# Fitting a minibinder to the N-terminal face of a thioesterase

The surface covered here is mostly the N-terminal stretch of a thioesterase superfamily protein from Pseudomonadota: a short helix, its flanking loops and a nearby patch of strand. Facing it is a helical minibinder of 94 residues. Every structure and binding effect described is computed, and none has been measured.

Target: MNTSLSSRLAGYETWNGHDPFEDHAGPFFFRRHEDGSITCAFEATPTHCNGGGFLHGGMLMTFADYSLFAIGKDVLDGPCVTVSLTGEFTAAAGAGEFVESRGEVVRNTGSMVFLRGQVFTGHGADERILLNFSGIVKRVKKRPLEK

Starting binder: SEEFRSQVRVALALARQQGYDAEAKKQELLAAIAQGFSDEEIRAIQANLAVANVYSGKYSDEEIERFVERLPEQYRDTQRELVPIAREVIAEQQ

Structure prediction before any mutation:
């Protein structure tokens, strides 16, 4: 069954309009599932691609950074910053693909939250992992841009 | 409802990325209904149509309602609710 992009984002939410870099690089979307897990998505367009027509590695890392904050949403109370983001690029993708992420909180400490996940596209037997990632997010007392 | 507002925000983000073509969204909606898409999926498409109708600036309230009356009855009230929500969300981001 062919599904439109509109229907694929049923039940999704967005912060679009509230983060200037994400508005430029995205739009990015996230969805909470009944088990409490969060997945994320974006539609790949030519502006996300390198000169060879494949998704830019920096774009995948941008989406992974977004995904840390979305996947960790329930434990990331107050202002936070990314301390570490590491990953392995495992396959290519291009414009027109529906790109998703999934992951989990690995550890939640007083000041640090450790996360891991995957960026992927496709479904079932056609699924491809584009990036394995892990990250560390630190709770801070105030964000530089907050009033 | 807050669920409707959330879907309208997603629809607006998509429209800014891909443009505002209400006639294409009408066809997408009718096709999804005919293909037996879930109510949640159809509501997402309905939110996109509401945004396209409002953001394009091309459609009067009467023109919007004429299309709503062509929908199967179970989808009409949802579409009527989504239009004013789309107006509010679009206005908040301007």
């Amino acid at each position: 069954m062919n599904t439109s992009l509109s229907s694929r984002l049923a039940g999704y939410e967005t912060w679009n309009g509230h983060d200037p870099f994400e508005d430029h690089a995205g739009p990015f979307f996230f969805r909470r599932h009944e088990d409490g897990s969060i997945t994320c998505a974006f539609e790949a367009t030519p502006t996300h691609c390198n000169g060879g027509g494949f998704l830019h590695g920096g774009m995948l890392m941008t989406f992974a950074d977004y995904s840390l904050f979305a996947i960790g949403k329930d434990v990331l109370d107050g202002p936070c910053v990314t301390v570490s983001l590491t990953g392995e690029f495992t396959a290519a993708a291009g414009a027109g693909e529906f790109v998703e992420s999934r992951g989990e909180v690995v550890r939640n400490t007083g000041s640090m939250v450790f996360l891991r996940g995957q960026v992927f596209t496709g479904h079932g037997a056609d699924e491809r992992i584009l990036l394995n990632f892990s990250g560390i997010v630190k709770r801070v007392k105030k964000r530089p841009l907050e009033k | 409802s807050e669920e409707f507002r959330s879907q309208v925000r997603v629809a607006l983000a998509l429209a800014r990325q891909q443009g505002y073509d209400a006639e294409a969204k009408k066809q997408e909606l009718l096709a999804a209904i005919a293909q037996g898409f879930s109510d949640e999926e159809i509501r997402a498409i309905q939110a996109n149509l509401a945004v396209a109708n409002v953001y394009s600036g091309k459609y009067s309230d009467e023109e919007i309602e004429r299309f709503v009356e062509r929908l199967p009855e179970q989808y009409r009230d949802t579409q009527r609710e989504l239009v004013p929500i789309a107006r509010e969300v679009i206005a908040e981001q301007q």

Each trial makes swaps in the binder and is compared with the parent sequence, the best design so far.

## Helix 3 and the loop before it

What do E40L and N48A do to the starting binder?

Result: The pair is predicted to be beneficial and enters the parent sequence. L40 still rests on target A10 but gives up the salt bridge to target R31, while A48 loses a hydrogen bond to target S6. Leucine may suit the alanine's nonpolar surface, though neither swap is tested alone.

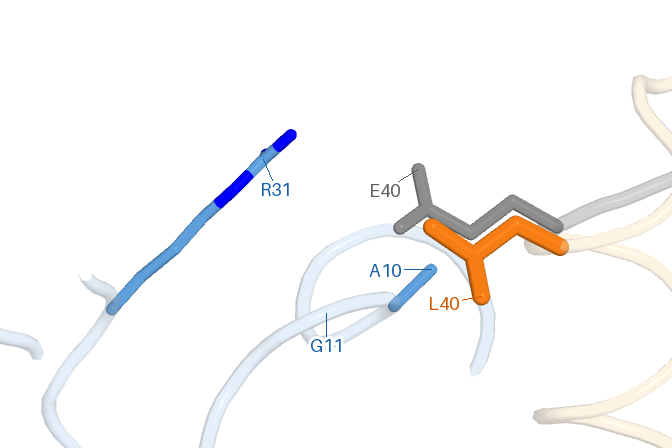
E40L beside target A10, G11 and R31, with the old side chain gray, the new one orange and target residues blue. These views use one predicted model apiece and draw its polar contacts as dashes; the text goes by what most predictions agree on, which may be fewer bonds.

How do Y20F and F37L fare?

Result: They are computed to be favorable, and both are kept. Position 20 has no steady target contact either way. F37 lies against target M1 and S7, whereas L37 only grazes S7, so the contacts do not explain the gain.

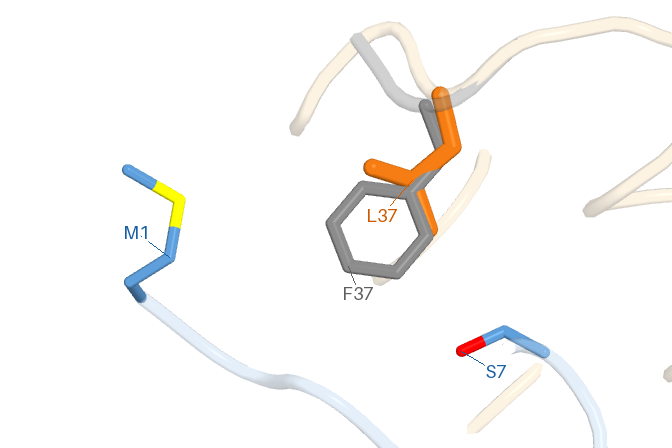
F37L near target M1 and S7.

## Along helix 1 and its neighbors

What about L14H, Q18A and E41K?

Result: The set is predicted to be strongly deleterious, with no reliable binding arrangement. In the parent, L14 meets target L5 and L9, Q18 meets L5, and E41 meets target S7. Putting polar histidine against two leucines is one plausible cost.

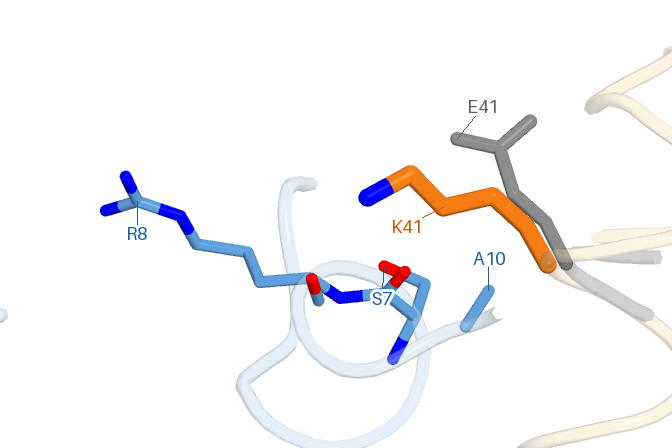
E41K laid onto the parent's pose, with target S7, R8 and A10.

What follows from R9I with A13F?

Result: A strongly unfavorable effect is computed, and the binder's placement becomes uncertain. R9 only brushes target T14, but A13 nestles against target N16, P27 and F29, where a phenyl ring may not fit.

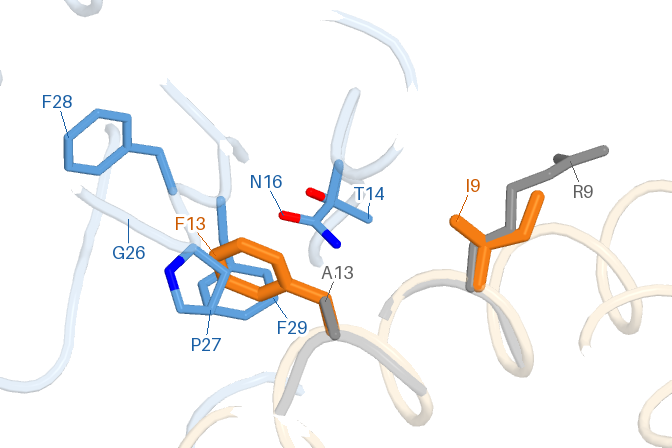
A13F and R9I laid onto the parent's pose, near target T14, N16, P27 and F29.

How does A44E combine with Q93N?

Result: The combination is predicted to be highly deleterious, leaving no dependable model of the complex. Q93, in helix 5, hardly reaches target N16. A44 sits directly on target A10, which may leave little room for glutamate.

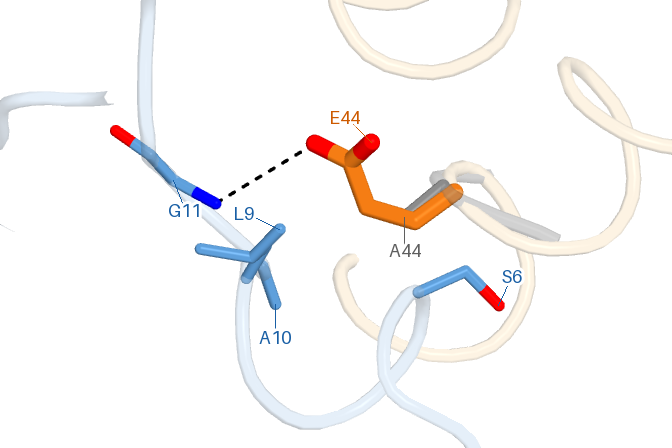
A44E with target S6, L9, A10 and G11.

And Q35E, L37E and A48L?

Result: These are computed to be very unfavorable. The original residues make only glancing contacts, with target N2, S7 and S6 respectively, and afterwards only E37 skims the target, at N2. Elsewhere, binder Q17 loses its hold on target E43 and T45 while binder Q18 gains a hydrogen bond to E43, suggesting a shifted fit.

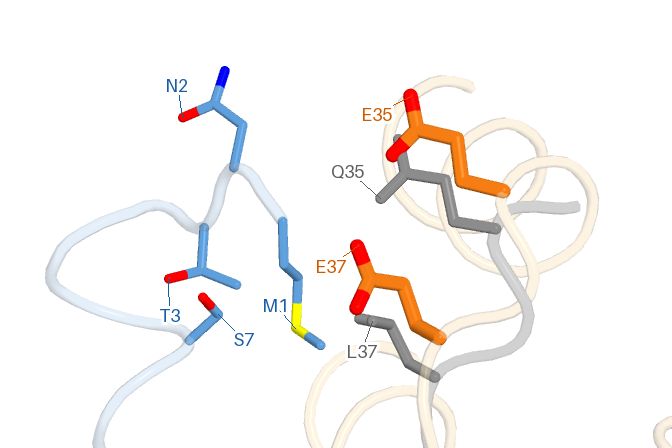
L37E and Q35E near target M1, N2, T3 and S7.

## Around target P27 and E43

What happens with S6A, Q17N and I45V?

Result: This trio is predicted to be beneficial and joins the parent sequence. Binder position 6 still brushes target Y12 and E13, and V45 keeps the contact with target S7. N17 retains target P27 but lets go of T45 and the E43 backbone. Meanwhile, binder Q7 gains hydrogen bonds to the backbone of target L9 and G11 and settles against A10. The smaller side chains may together allow closer seating.

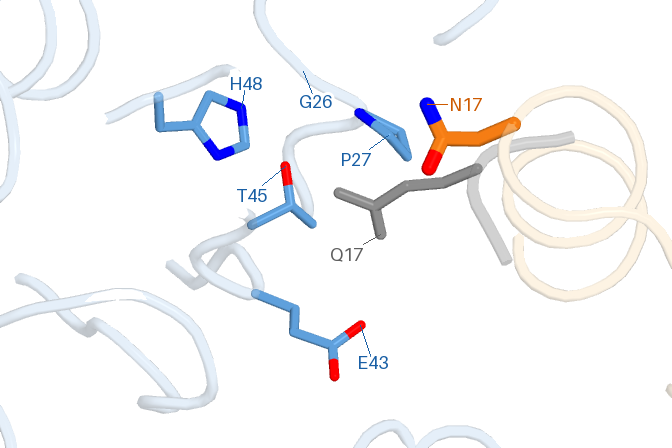
Q17N with target G26, P27, E43 and T45.

Where do Q18R and L40V lead?

Result: The change is predicted to be essentially neutral, so the parent stays. R18 replaces a hydrogen bond to target E43 with a salt bridge, and V40 still covers target A10. Binder V10 loses touch with target T14, so small gains and losses may cancel.

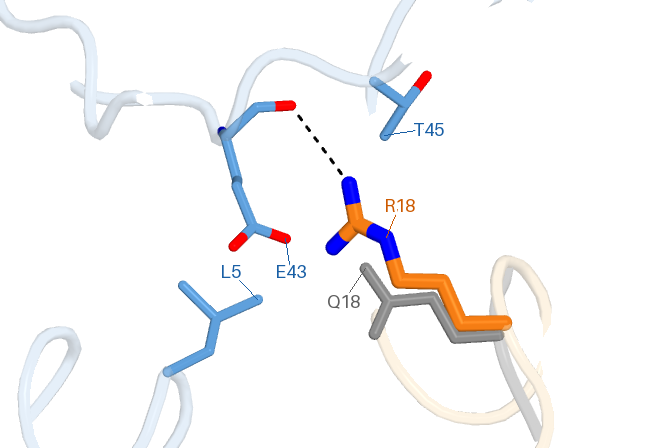
Q18R near target L5, E43 and T45.

What of A13R together with L40F?

Result: They are computed to be severely unfavorable, and no convincing pose emerges. Both add bulk, one against target N16, P27 and F29, the other against target A10. As with A13F, crowding at position 13 is a reasonable suspicion.

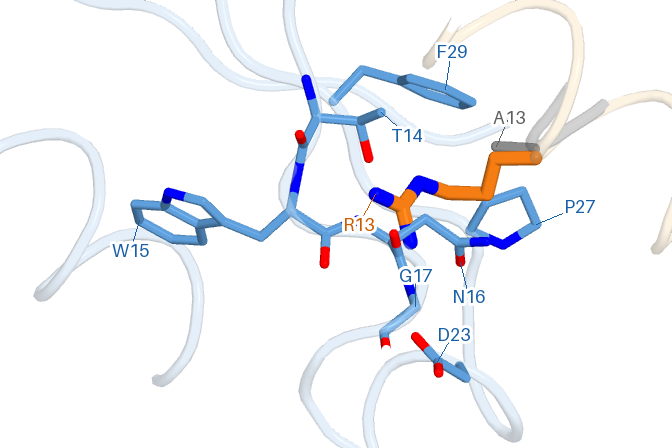
A13R laid onto the parent's pose, near target N16, P27 and F29.

## The stretch from target L9 to T14

How does the binder respond to Q7H, E28K and A44Q?

Result: The predicted effect is strongly deleterious, with the docking left unresolved. The swaps replace Q7's backbone-bonding amide, E28's hydrogen bond to target S4, and the small side chain on target A10. Any of these could matter.

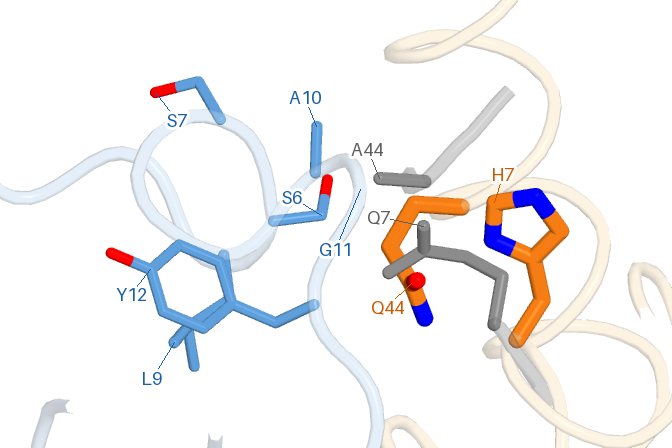
A44Q and Q7H near target L9, A10, G11 and Y12.

What do Q7R, L14A and L40I bring?

Result: Together they are computed to be highly unfavorable, and the model finds no trustworthy fit. Arginine cannot copy glutamine's pairing of donor and acceptor, and alanine would cover less of target L5, L9 and F29. Isoleucine also changes the shape presented to target A10.

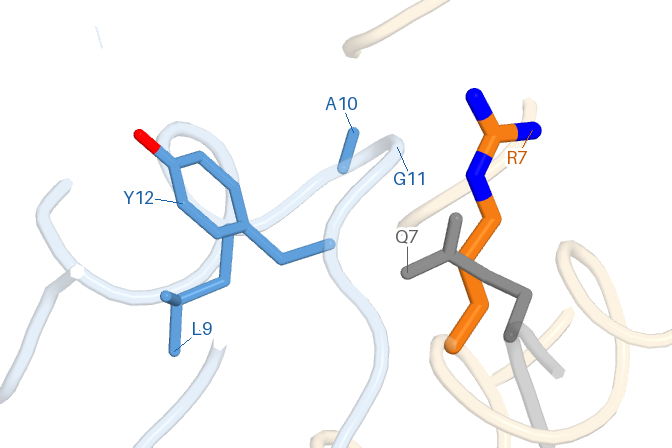
Q7R beside target L9, A10, G11 and Y12.

What is the effect of Q35H and A44K?

Result: It is predicted to be sharply deleterious, again without a credible pose. In the parent, Q35 leans on target M1 and A44 on target A10. Setbacks now accompany acidic, neutral and basic replacements at 44, hinting that size matters more than charge.

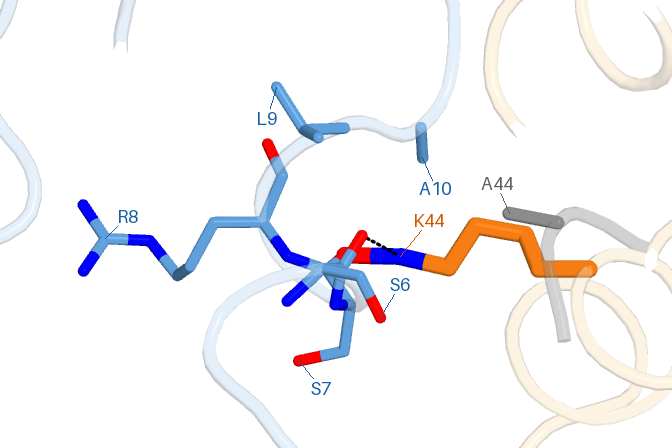
A44K near target S6, S7, L9 and A10.

How about V10I with Q18E?

Result: This pairing is computed to be very unfavorable. I10 keeps valine's partners, target L9, Y12, E13, T14 and F29, but binder Q7 loses its backbone bonds and its contact with target A10. E18 no longer bonds to target E43 and merely grazes L5. Extra bulk at 10 or repulsion between the glutamates could be responsible.

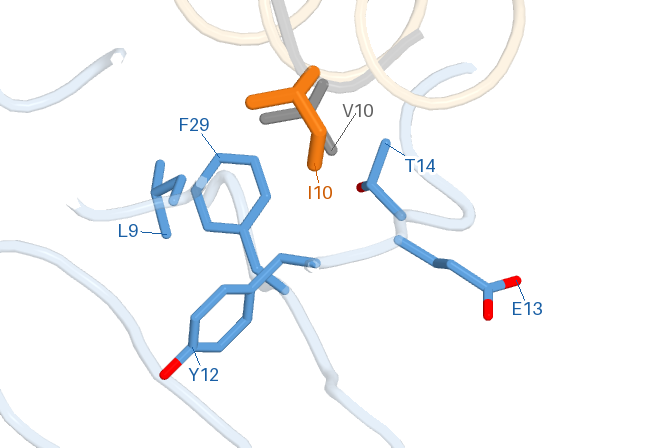
V10I among target L9, Y12, E13, T14 and F29.

What comes of Q7K, N17Y and V45K?

Result: The three are predicted to be strongly deleterious. Y17 reaches target G26 and P27 and bonds to the D23 backbone, while K45 hydrogen-bonds to target S4 and S7. However, K7 loses the backbone bonds, binder A13 leaves target P27, and binder E28 leaves target S4. The new bonds apparently do not make up for this.

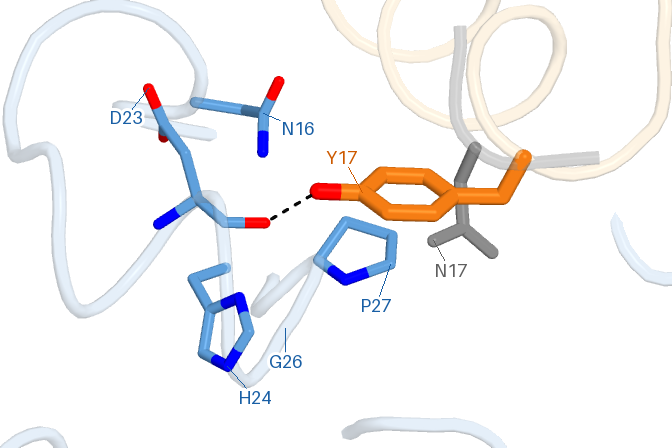
N17Y near target D23, G26 and P27.

What changes with N17L, A44L and A48S?

Result: The computed effect is highly unfavorable. L17 leaves target P27 for faint contacts with L5, E43 and T45, and S48 has no steady partner. L44 moves from target A10 to S6 and L9, while binder Q7 loses its grip on target L9 through G11. This again fits a shortage of space at 44.

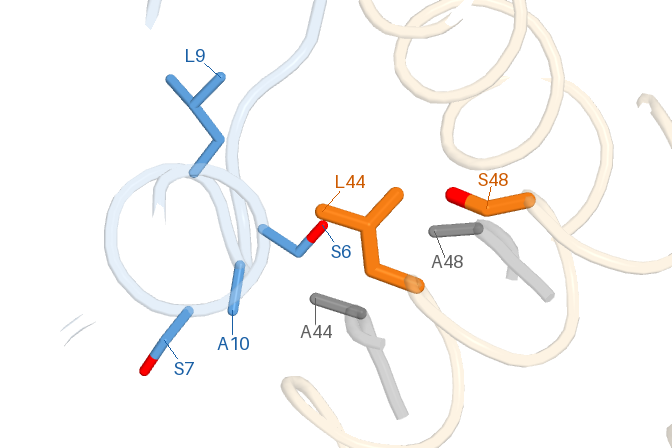
A44L and A48S near target S6, S7, L9 and A10.

## Helices 2 and 3 near the target's N-terminus

How do A31I and Q35V compare with the parent?

Result: They are predicted to be deleterious, though less drastically. Position 31 has no steady target contact before or after, and V35 keeps the contact with target M1. The contacts leave this loss unexplained.

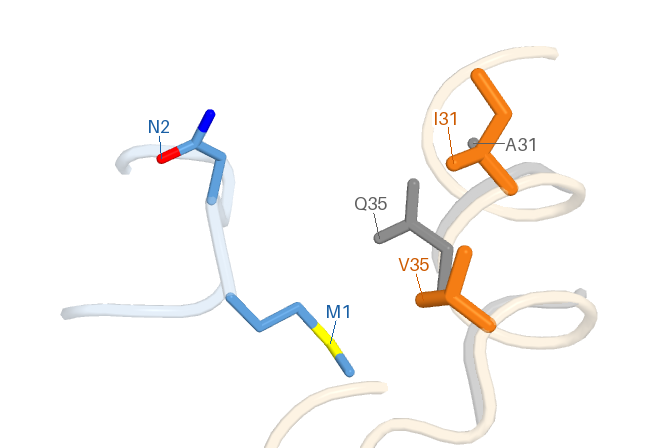
Q35V and A31I near target M1 and N2.

What do L40M and V45G do?

Result: The pair is computed to be strongly unfavorable. M40 extends from target A10 to G11, but G45 loses target S7, and binder Q7 loses its bonds to target L9 and G11 and its contact with A10. Glycine may both leave a gap and loosen helix 3.

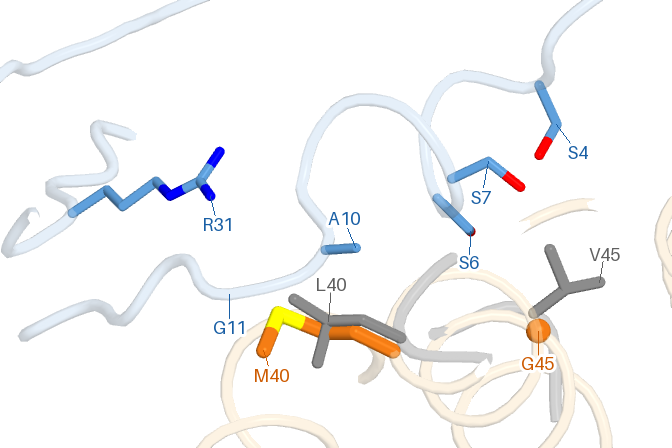
L40M and V45G near target S7, A10, G11 and R31.

## What this target wants

The best design comes from trial 7 and carries S6A, Q17N, Y20F, F37L, E40L, I45V and N48A. Its interface is modeled with confidence, and its predicted binding is far better than the starting binder's.

Final binder: SEEFRAQVRVALALARNQGFDAEAKKQELLAAIAQGLSDLEIRAVQAALAVANVYSGKYSDEEIERFVERLPEQYRDTQRELVPIAREVIAEQQ

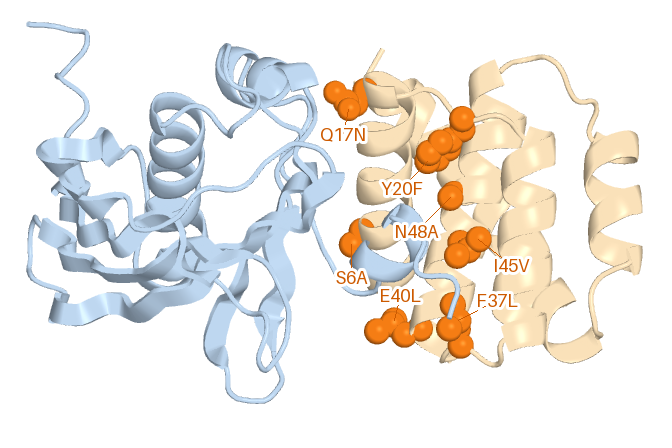
The final complex, target pale blue and binder pale orange, with side chains that differ from the start as orange spheres.

Because swaps always come in groups, the preferences at single positions are inferences. On binder helix 1, the predictions favor a compact nonpolar face: valine at 10, alanine at 13 and leucine at 14, together covering target L5, L9, P27 and F29. Glutamine at 7 suits the exposed backbone of target L9 and G11. Its bonds vanish in several poor variants, although trial 1 improves while losing one.

On helix 3, the predictions favor leucine or perhaps valine at 40 and alanine at 44, both against target A10, with valine at 45 against target S7. Around the binder's rim, N17 meets target P27, glutamine or arginine at 18 pairs with target E43, E28 bonds to target S4, and Q35 covers target M1.

The predictions argue against enlarging binder positions 13 or 44, replacing Q7 or L14, placing an acid opposite target E43, or putting lysine or glycine at 45. Overall, they favor a close fit of modest side chains over extra polar bonds.